Student: How does an antibody grip a surface crowded with carboxylates? They are costly to pull out of water, and the hydrophobic side chains among them are few. The target is the B5 domain of the phenylalanine-tRNA ligase beta subunit from Halobacterium salinarum.

Target sequence: FAVRTKHVSHDRIETLLGVEFTTEAVVDLAERAGLDATPTDDGYDVEIPPYRVDVRHPVDVVDDLGRAYDFNDLTP

Starting antibody Fv: VH: QVQLVQSGAEVKKPGSSVKVSCKASGYTFTAGSIHWVRQAPGQGLEWIGVIYPDLDYTAYNQKFKGRATITADKSTSTAYMELSSLRSEDTAVYYCARVLVIVGGGVRHDIVWGQGTLVTVSS VL: QIQLTQSPSSLSASVGDRVTITCSASSSVLSMYWYQQKPGKAPKAWIYKTSNLQSGVPSRFSGSGSGTDYTLTISSLQPEDFATYYCQQTQYSPKTFGGGTKVEIK

Folding the sequences together gives this model.
């Protein structure tokens, strides 16, 4: 049973979210978004849960990271 | 104008604690990261740790494990770094620095340093 | 932890000289940051993400490199470039700085 994986560059995450991250901070953010990110030389291989049929492209991964980031900003 | 204004110089005895503040203005405080860096007299720069206020996430240089605590108060736009169990080798200027990635017509980093806070640890 | 080794630790050069400062990382990083610090002052951001000059940085400065090897170059040294320059990797915790390169004008 194949696990879906999307590669996302570190630079692209920083550019799209407007935030500088360490690799460890990105891994933590992905975990908060329900994703499993494994660091690579230039970014991350992100495992997508089988039920997330809405995550089809690398930009969808970054959108999930952005929603996870913004949710923490809105929480009292 | 983005500014980081730090609390004033402190003189401390060994074994005590110090808490340095870093008040941010001119930007949305929760955007980006805030770092703490120190510089002992005549020495290079040493990273202490970071807070991402939007994530409520911190990370520390393991050299300071158990001694450094970085926090943020979003209501006052102020970050804090507390260092406990002070030793004479902790005498240094302590800096906060803000890092934000700005996107619009290209990608740019906005990196601003506070003025520094001298902490002197002497017996 | 990624160690950054700057070379040279200090140098003395004449106005107009080409100056090159190197920063070697103990393992690969995506980019390198550079700071200028003058005595008694906070560091100033100088170059971000290897080759991008901060606002107000003169075009005689440039940065390059990849992997473990990075450089900062001053194409024609000016008196105001007297400072200590630090490299920094920002990708991995703990973030680390090089030991600094002090540039003196003859």
């Amino acid at each position: 049973f194949a696990v879906r994986t999307k590669h996302v560059s570190h630079d692209r995450i920083e550019t799209l979210l407007g935030v500088e991250f360490t690799t460890e901070a990105v891994v933590d953010l992905a975990e908060r978004a329900g994703l499993d990110a494994t660091p690579t030389d230039d970014g991350y291989d992100v495992e997508i849960p089988p039920y997330r049929v809405d995550v089809r492209h690398p930009v969808d991964v970054v959108d999930d990271l952005g929603r996870a980031y913004d949710f923490n900003d809105l929480t009292p | 104008q983005v500014q980081l204004v730090q609390s004033g110089a402190e003189v401390k005895k060994p074994g005590s604690s110090v808490k340095v503040s870093c008040k941010a203005s001119g930007y949305t405080f929760t955007a980006g990261s805030i770092h703490w860096v120190r510089q002992a007299p005549g020495q290079g720069l040493e990273w202490i740790g970071v807070i991402y206020p939007d994530l409520d996430y911190t990370a520390y240089n393991q050299k300071f494990k158990g001694r450094a605590t970085i926090t943020a108060d979003k209501s006052t736009s102020t970050a804090y770094m507390e260092l406990s169990s002070l030793r004479s080798e902790d005498t240094a200027v302590y800096y906060c620095a803000r890092v934000l990635v700005i996107v619009g017509g290209g990608v740019r980093h906005d990196i601003v340093w506070g003025q520094g806070t001298l902490v002197t640890v002497s017996s | 932890q990624i160690q950054l080794t700057q070379s040279p630790s200090s140098l003395s050069a004449s106005v107009g000289d080409r100056v090159t400062i190197t920063c070697s990382a103990s393992s690969s990083v995506l980019s390198m940051y550079w700071y200028q610090q003058k005595p008694g002052k906070a560091p100033k951001a100088w170059i971000y993400k290897t080759s991008n000059l901060q606002s107000g940085v003169p075009s005689r400065f440039s940065g390059s490199g990849s992997g473990t090897d990075y450089t900062l170059t001053i194409s024609s040294l000016q008196p105001e470039d007297f400072a200590t320059y630090y490299c920094q990797q920002t990708q991995y915790s703990p973030k680390t700085f090089g030991g600094g390169t002090k540039v003196e004008i003859k």

Tutor: It has to cover the nonpolar patches while leaving each acid either water or a polar partner. Every structure and binding effect we discuss comes from computation rather than experiment. Residues are numbered sequentially along each chain, not by an antibody scheme. Each candidate is compared with the parent, the best design so far.

Student: What does heavy-chain V107L, in CDR-H3, do?

Tutor: It leaves predicted affinity about the same. Valine rests against target Thr15, and the longer leucine also reaches Asp11 and Glu14. Extra hydrocarbon beside charged groups may be worth little, and the parent keeps valine.

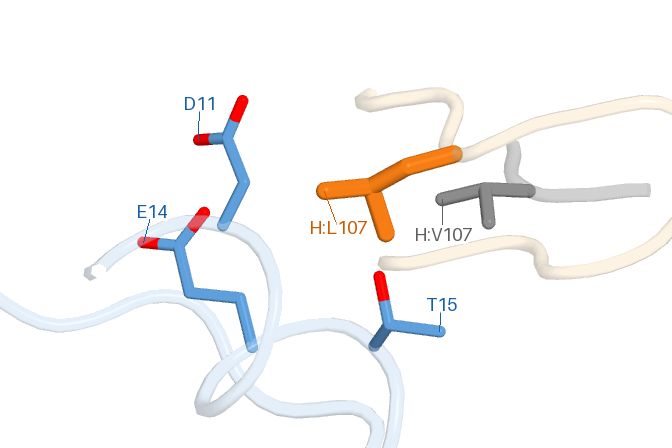
Heavy-chain V107L, with the old side chain gray, the new one orange, and target Asp11, Glu14 and Thr15 blue. Throughout, dashed lines are the polar contacts of just the one model drawn; some don't hold up in repeat predictions, and the text doesn't count them.

Student: And light-chain S93H, in CDR-L3?

Tutor: It comes out level in the prediction. Histidine keeps serine's backbone hydrogen bond to target Glu24, lies against Glu24 and Thr22, and hydrogen-bonds to Thr22. The new bond may merely replace one to water. Serine stays.

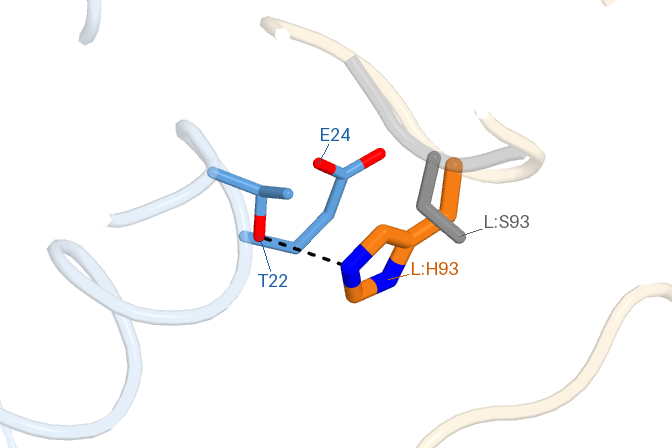
Light-chain S93H with target Thr22 and Glu24.

Student: Heavy-chain Y57V puts a small, branched residue in CDR-H2. What follows?

Tutor: It is expected to reduce affinity. Tyrosine lies across Ala25 and Asp28 on a target helix, whereas the valine candidate cannot be placed reliably on the target. Valine may be too short to cover that surface.

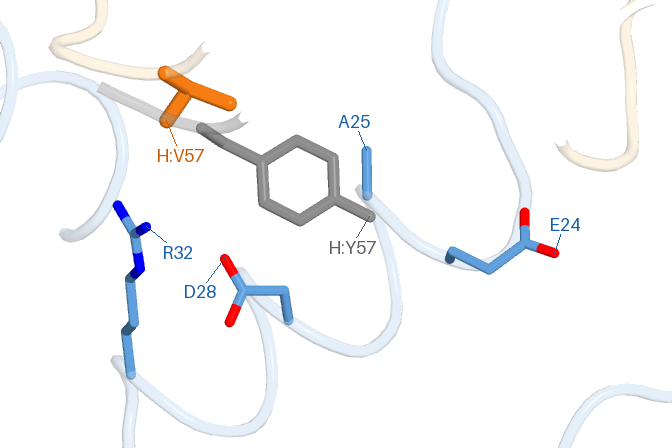
Heavy-chain Y57V with target Glu24, Ala25, Asp28 and Arg32.

Student: What about light-chain K49Y, in CDR-L2?

Tutor: That comes out far behind in the prediction. Lysine forms salt bridges with target Asp11 and Glu14, and with tyrosine no dependable binding arrangement emerges. A neutral ring cannot balance two neighbouring acids, which probably contributes to the loss.

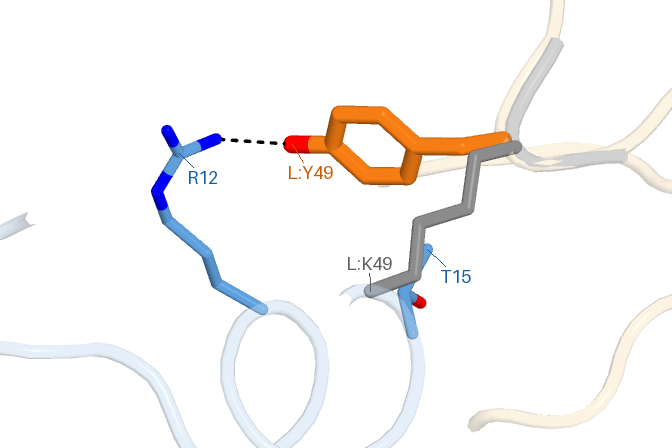
Light-chain K49Y, parent overlaid, with target Arg12 and Thr15.

Student: How does heavy-chain G32I, in CDR-H1, fare?

Tutor: Expected affinity hardly moves. Glycine only grazes target Val19 and Tyr69, and isoleucine finds no lasting partner despite its bulk. Contacts elsewhere are both gained and lost, and glycine remains.

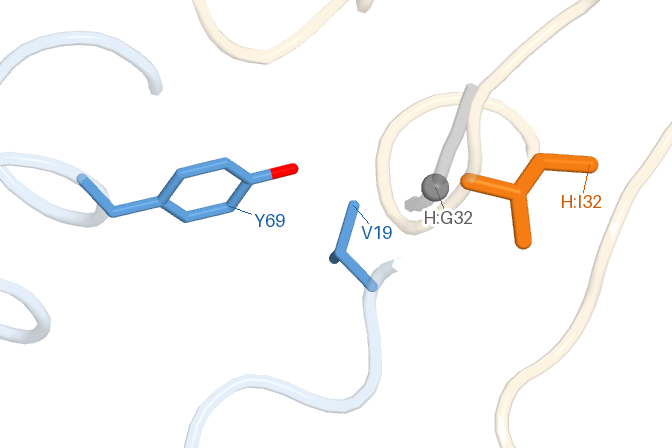
Heavy-chain G32I with target Val19 and Tyr69.

Student: Heavy-chain V101I adds one carbon in CDR-H3. Does it matter?

Tutor: The prediction is roughly a tie, so valine stays. Both residues sit along target Gly18, Val19 and Glu20, and isoleucine adds contact with Glu14 and a backbone-to-backbone hydrogen bond with Gly18. Losses elsewhere may offset this, including the bond from heavy-chain Tyr52 to the backbone of target Thr22.

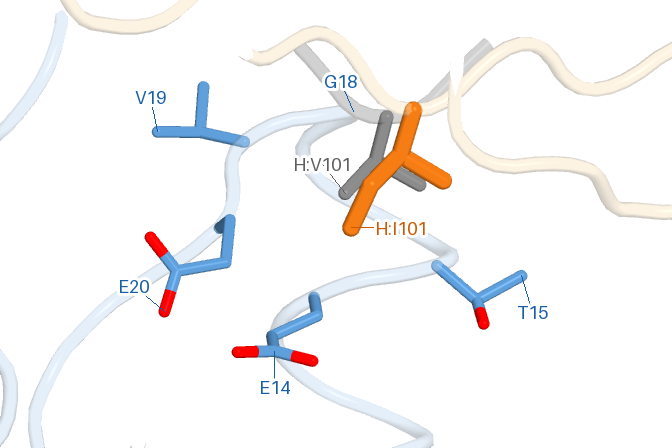
Heavy-chain V101I with target Glu14, Gly18, Val19 and Glu20.

Student: What happens with heavy-chain V107P?

Tutor: No real change in affinity is expected. Proline touches target Asp11 and Glu14 in place of valine's Thr15. Since valine, leucine and proline fare alike, this position seems tolerant, and the parent is unchanged.

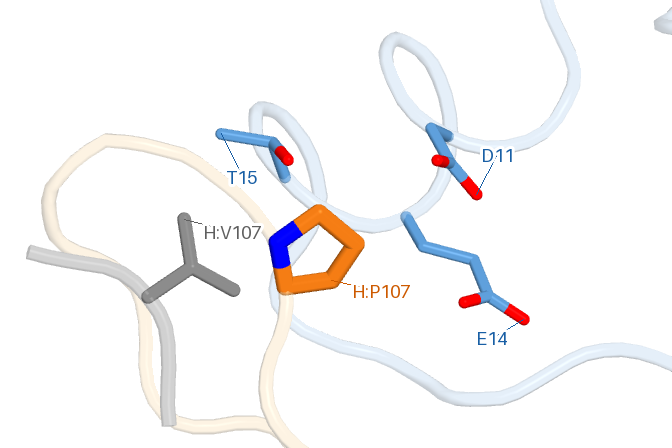
Heavy-chain V107P with target Asp11, Glu14 and Thr15.

Student: And heavy-chain Y57L?

Tutor: It finishes about even in the prediction. Leucine retains the contact with target Ala25 but gives up Asp28. Tyrosine stays, though its ring looks dispensable: given valine's result, reach or shape may matter more.

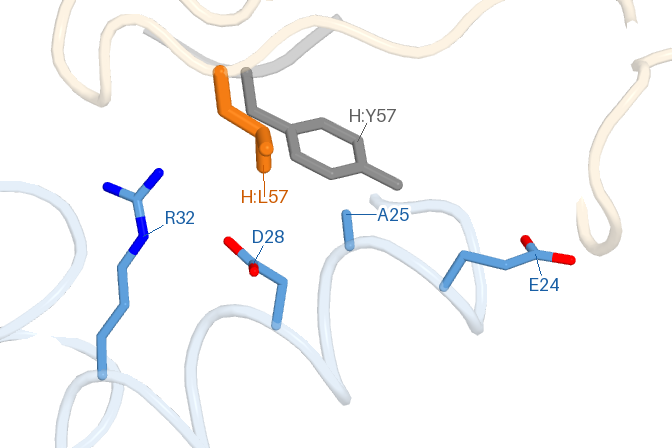
Heavy-chain Y57L with target Glu24, Ala25, Asp28 and Arg32.

Student: What does heavy-chain L55F do in the same loop?

Tutor: It is expected to enhance affinity, and this candidate becomes the parent. Leucine leans on target Tyr69 and makes a backbone hydrogen bond to Arg32. Phenylalanine keeps both and also nestles against target Phe21, Leu29 and Arg32. The broad ring plausibly fills a hydrophobic patch, where displacing water is favourable.

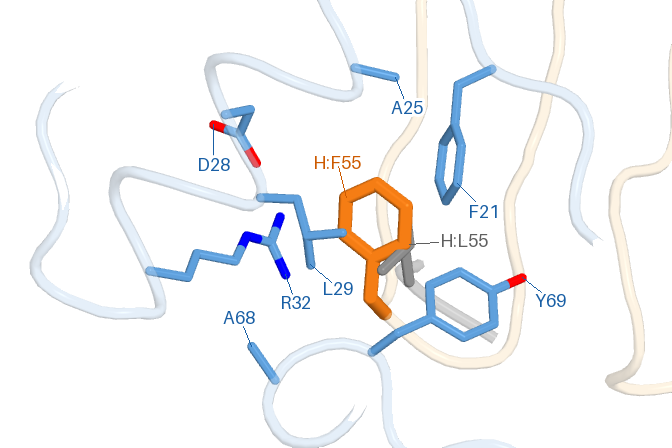
Heavy-chain L55F with target Phe21, Leu29, Arg32 and Tyr69.

Student: How about heavy-chain H109Y, in CDR-H3?

Tutor: It comes out ahead in the prediction and is carried forward with L55F. Histidine has no consistent contact, while tyrosine hydrogen-bonds to target Glu14 and lies against Glu14 and Glu20. Its length probably lets it reach the acids, and its hydroxyl can give a carboxylate a partner in place of water.

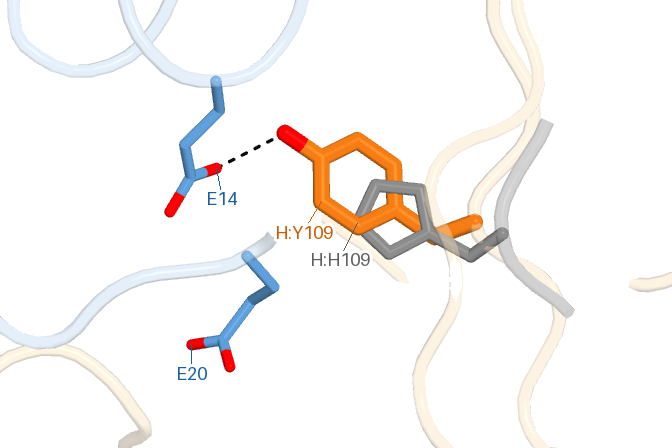
Heavy-chain H109Y with target Glu14 and Glu20.

Student: Light-chain Y92H makes the opposite exchange in CDR-L3. What is the result?

Tutor: It is expected to reduce affinity sharply. Tyrosine presses against target Thr23, and with histidine the complex has no trustworthy placement. The smaller, more polar ring may cover that spot poorly, but this contact alone hardly explains so large a loss.

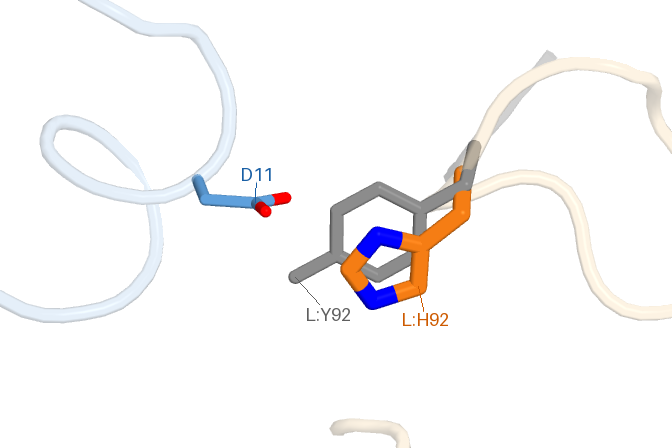
Light-chain Y92H, parent overlaid, with target Asp11.

Student: What does heavy-chain H35K do in CDR-H1?

Tutor: It comes out behind in the prediction. Like histidine, lysine only brushes target Glu20, forming no salt bridge. Meanwhile heavy-chain Val101 loses contact with target Glu20, and heavy-chain Lys74 loses its salt bridge to target Asp73. An added charge apparently needs suitable geometry, even facing an acidic surface.

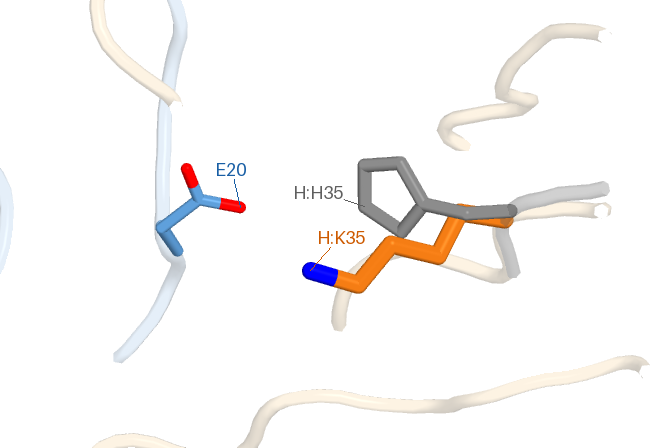
Heavy-chain H35K with target Glu20.

Student: And light-chain K49R, which keeps the charge?

Tutor: That is expected to reduce affinity. Arginine preserves the salt bridges to target Asp11 and Glu14 and also rests on Asp11, so local contacts don't explain the decline. Its bulkier head may shift the interface, since heavy-chain Val103 parts from target Thr15, and heavy-chain Lys74 from target Asp73.

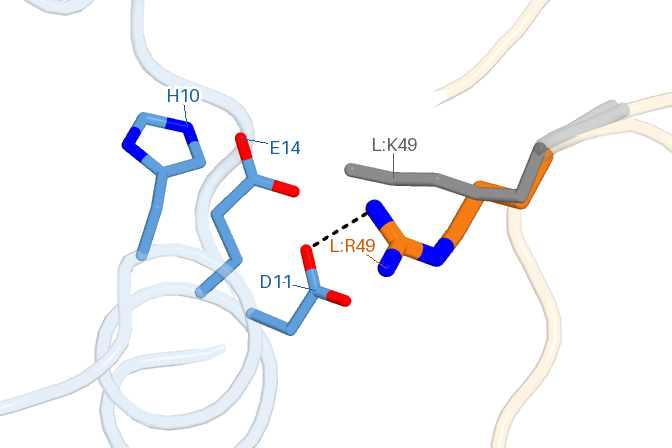
Light-chain K49R with target His10, Asp11 and Glu14.

Student: How does heavy-chain V101H compare?

Tutor: It falls far behind in the prediction. Histidine touches target Gly18 and hydrogen-bonds to its backbone, but abandons valine's contacts with Val19 and Glu20. Heavy-chain Tyr109 also loses its bond to target Glu14. With isoleucine tolerated, this stretch seems to suit a branched aliphatic residue better than a polar ring.

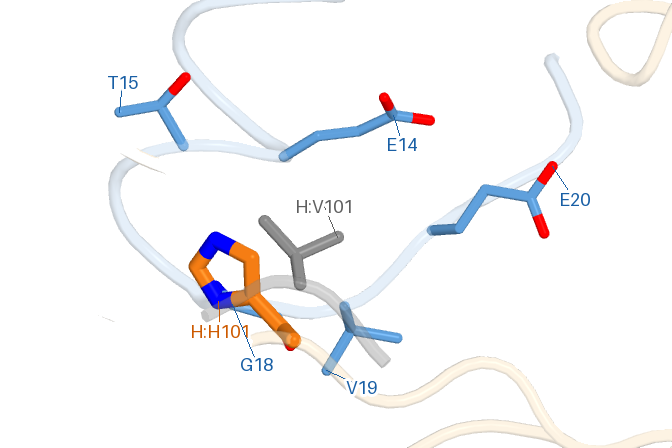
Heavy-chain V101H with target Glu14, Gly18, Val19 and Glu20.

Student: What comes of heavy-chain F55V?

Tutor: A large drop in affinity is predicted. Phenylalanine spans target Phe21, Leu29, Arg32 and Tyr69, whereas the valine candidate settles into no convincing position. Valine probably cannot reach far enough into that patch.

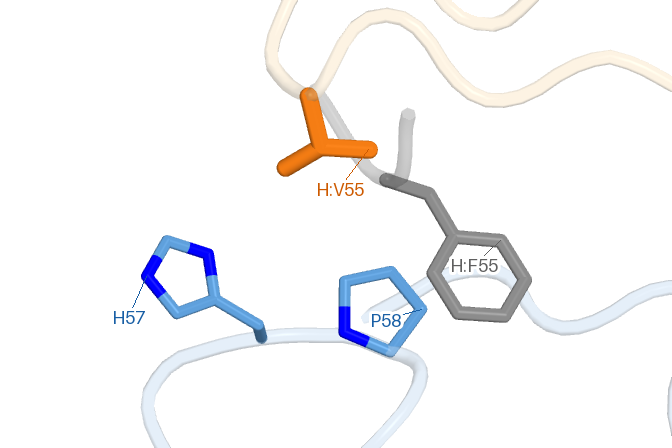
Heavy-chain F55V, parent overlaid, with target His57 and Pro58.

Student: And heavy-chain Y109K?

Tutor: It is expected to reduce affinity greatly. Tyrosine engages target Glu14 and Glu20, but with lysine the modelled complex is too uncertain to assign contacts. Lysine could pair with acids in principle, so tyrosine's shape and hydroxyl placement seem to count for more here than charge.

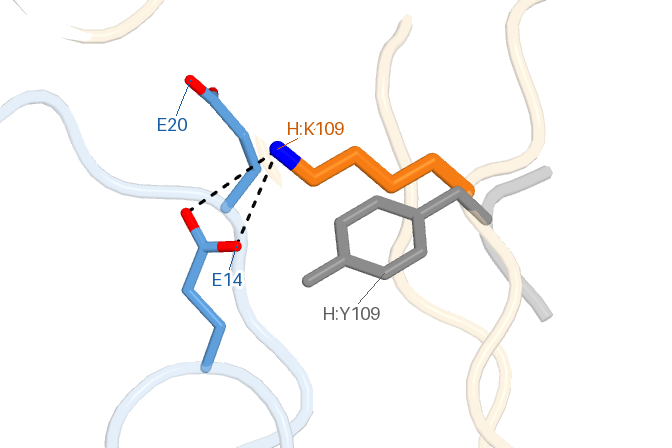
Heavy-chain Y109K with target Glu14 and Glu20.

Student: Heavy-chain F55L restores the starting residue. How does that fare?

Tutor: It comes out about level in the prediction, and phenylalanine stays. Leucine holds target Phe21, Tyr69 and the backbone bond to Arg32, but no longer fits against Leu29 or Arg32. New contacts, such as heavy-chain Asp54 bonding to the backbone of target Leu74, may compensate. Phenylalanine's earlier advantage is thus less certain, or depends on the background, which now includes heavy-chain Tyr109.

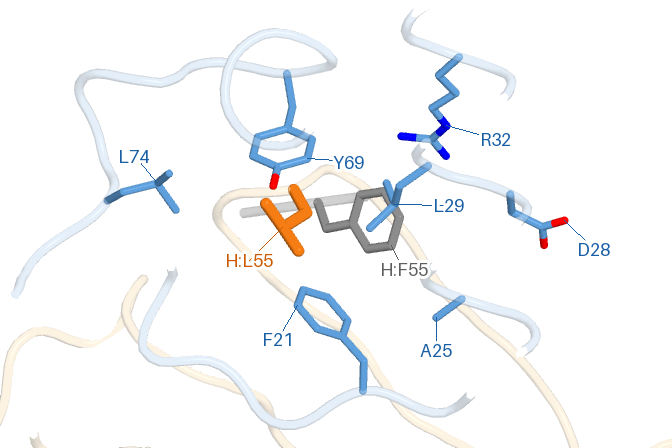
Heavy-chain F55L with target Phe21, Leu29, Arg32, Tyr69 and Leu74.

Student: What about its neighbour, heavy-chain D56Q?

Tutor: It comes out slightly ahead in the prediction and becomes the parent. Aspartate skims target Arg32 and Asn72, and glutamine skims only Arg32. Elsewhere, hydrogen bonds appear from the heavy-chain Gly32 backbone to target Tyr69, and from heavy-chain Tyr52 to the target Thr22 backbone. Shedding a negative charge near an acidic target may help, but direct contacts don't explain the gain.

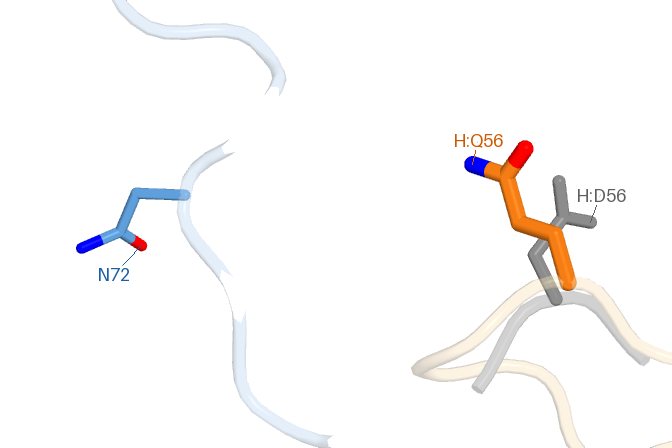
Heavy-chain D56Q with target Asn72.

Student: What does light-chain L30H do in CDR-L1?

Tutor: Predicted affinity is essentially unchanged. Leucine touches target His10 and Asp42, while histidine keeps Asp42 and trades His10 for a hydrogen bond to Asp11. The exchange appears even, and leucine is retained.

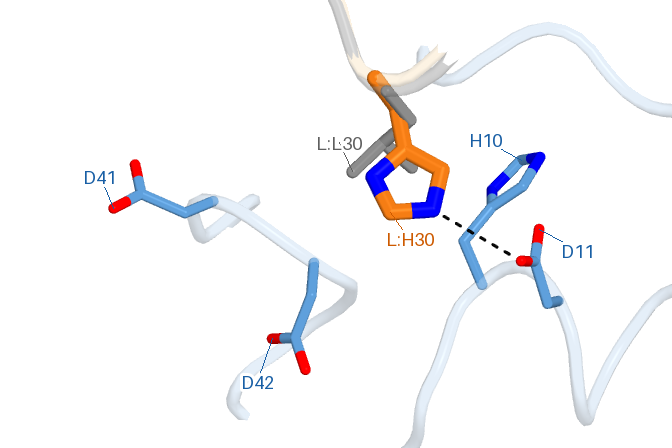
Light-chain L30H with target His10, Asp11, Asp41 and Asp42.

Student: Which design is best overall?

Tutor: The one carrying heavy-chain L55F+D56Q+H109Y, with the light chain unchanged. It comes out far ahead of the start in the prediction, although confidence in its modelled interface is only moderate.

Final design: VH: QVQLVQSGAEVKKPGSSVKVSCKASGYTFTAGSIHWVRQAPGQGLEWIGVIYPDFQYTAYNQKFKGRATITADKSTSTAYMELSSLRSEDTAVYYCARVLVIVGGGVRYDIVWGQGTLVTVSS VL: QIQLTQSPSSLSASVGDRVTITCSASSSVLSMYWYQQKPGKAPKAWIYKTSNLQSGVPSRFSGSGSGTDYTLTISSLQPEDFATYYCQQTQYSPKTFGGGTKVEIK

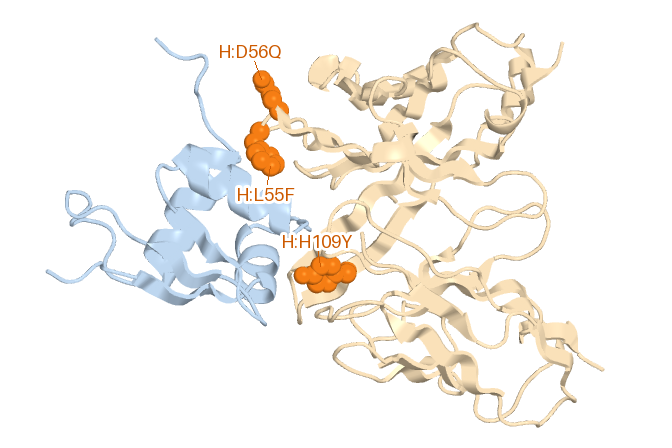
The final complex, with the target pale blue, the binder pale orange and side chains that differ from the start as orange spheres.

Student: So what does this target want from a binder?

Tutor: The predictions favour a sizeable hydrophobic residue at heavy-chain position 55, facing target Phe21, Leu29 and Tyr69: phenylalanine, with leucine a possible alternative. For the acids, they favour heavy-chain Tyr109 bonding to target Glu14, and light-chain Lys49 bridging target Asp11 and Glu14. They also prefer valine or isoleucine at heavy-chain 101, tyrosine or leucine at heavy-chain 57, tyrosine at light-chain 92 and, slightly, glutamine at heavy-chain 56. Heavy-chain Tyr52 and light-chain Lys95 hold the region around target Glu20 in the model, though neither is tested by mutation.

The predictions argue against shrinking heavy-chain 55 or 57 to valine, placing histidine at heavy-chain 101 or light-chain 92, and replacing light-chain Lys49 with tyrosine or even arginine. They also disfavour lysine at heavy-chain 35 or 109. Even on this acidic surface, they favour a side chain that fits its spot over one that simply adds positive charge.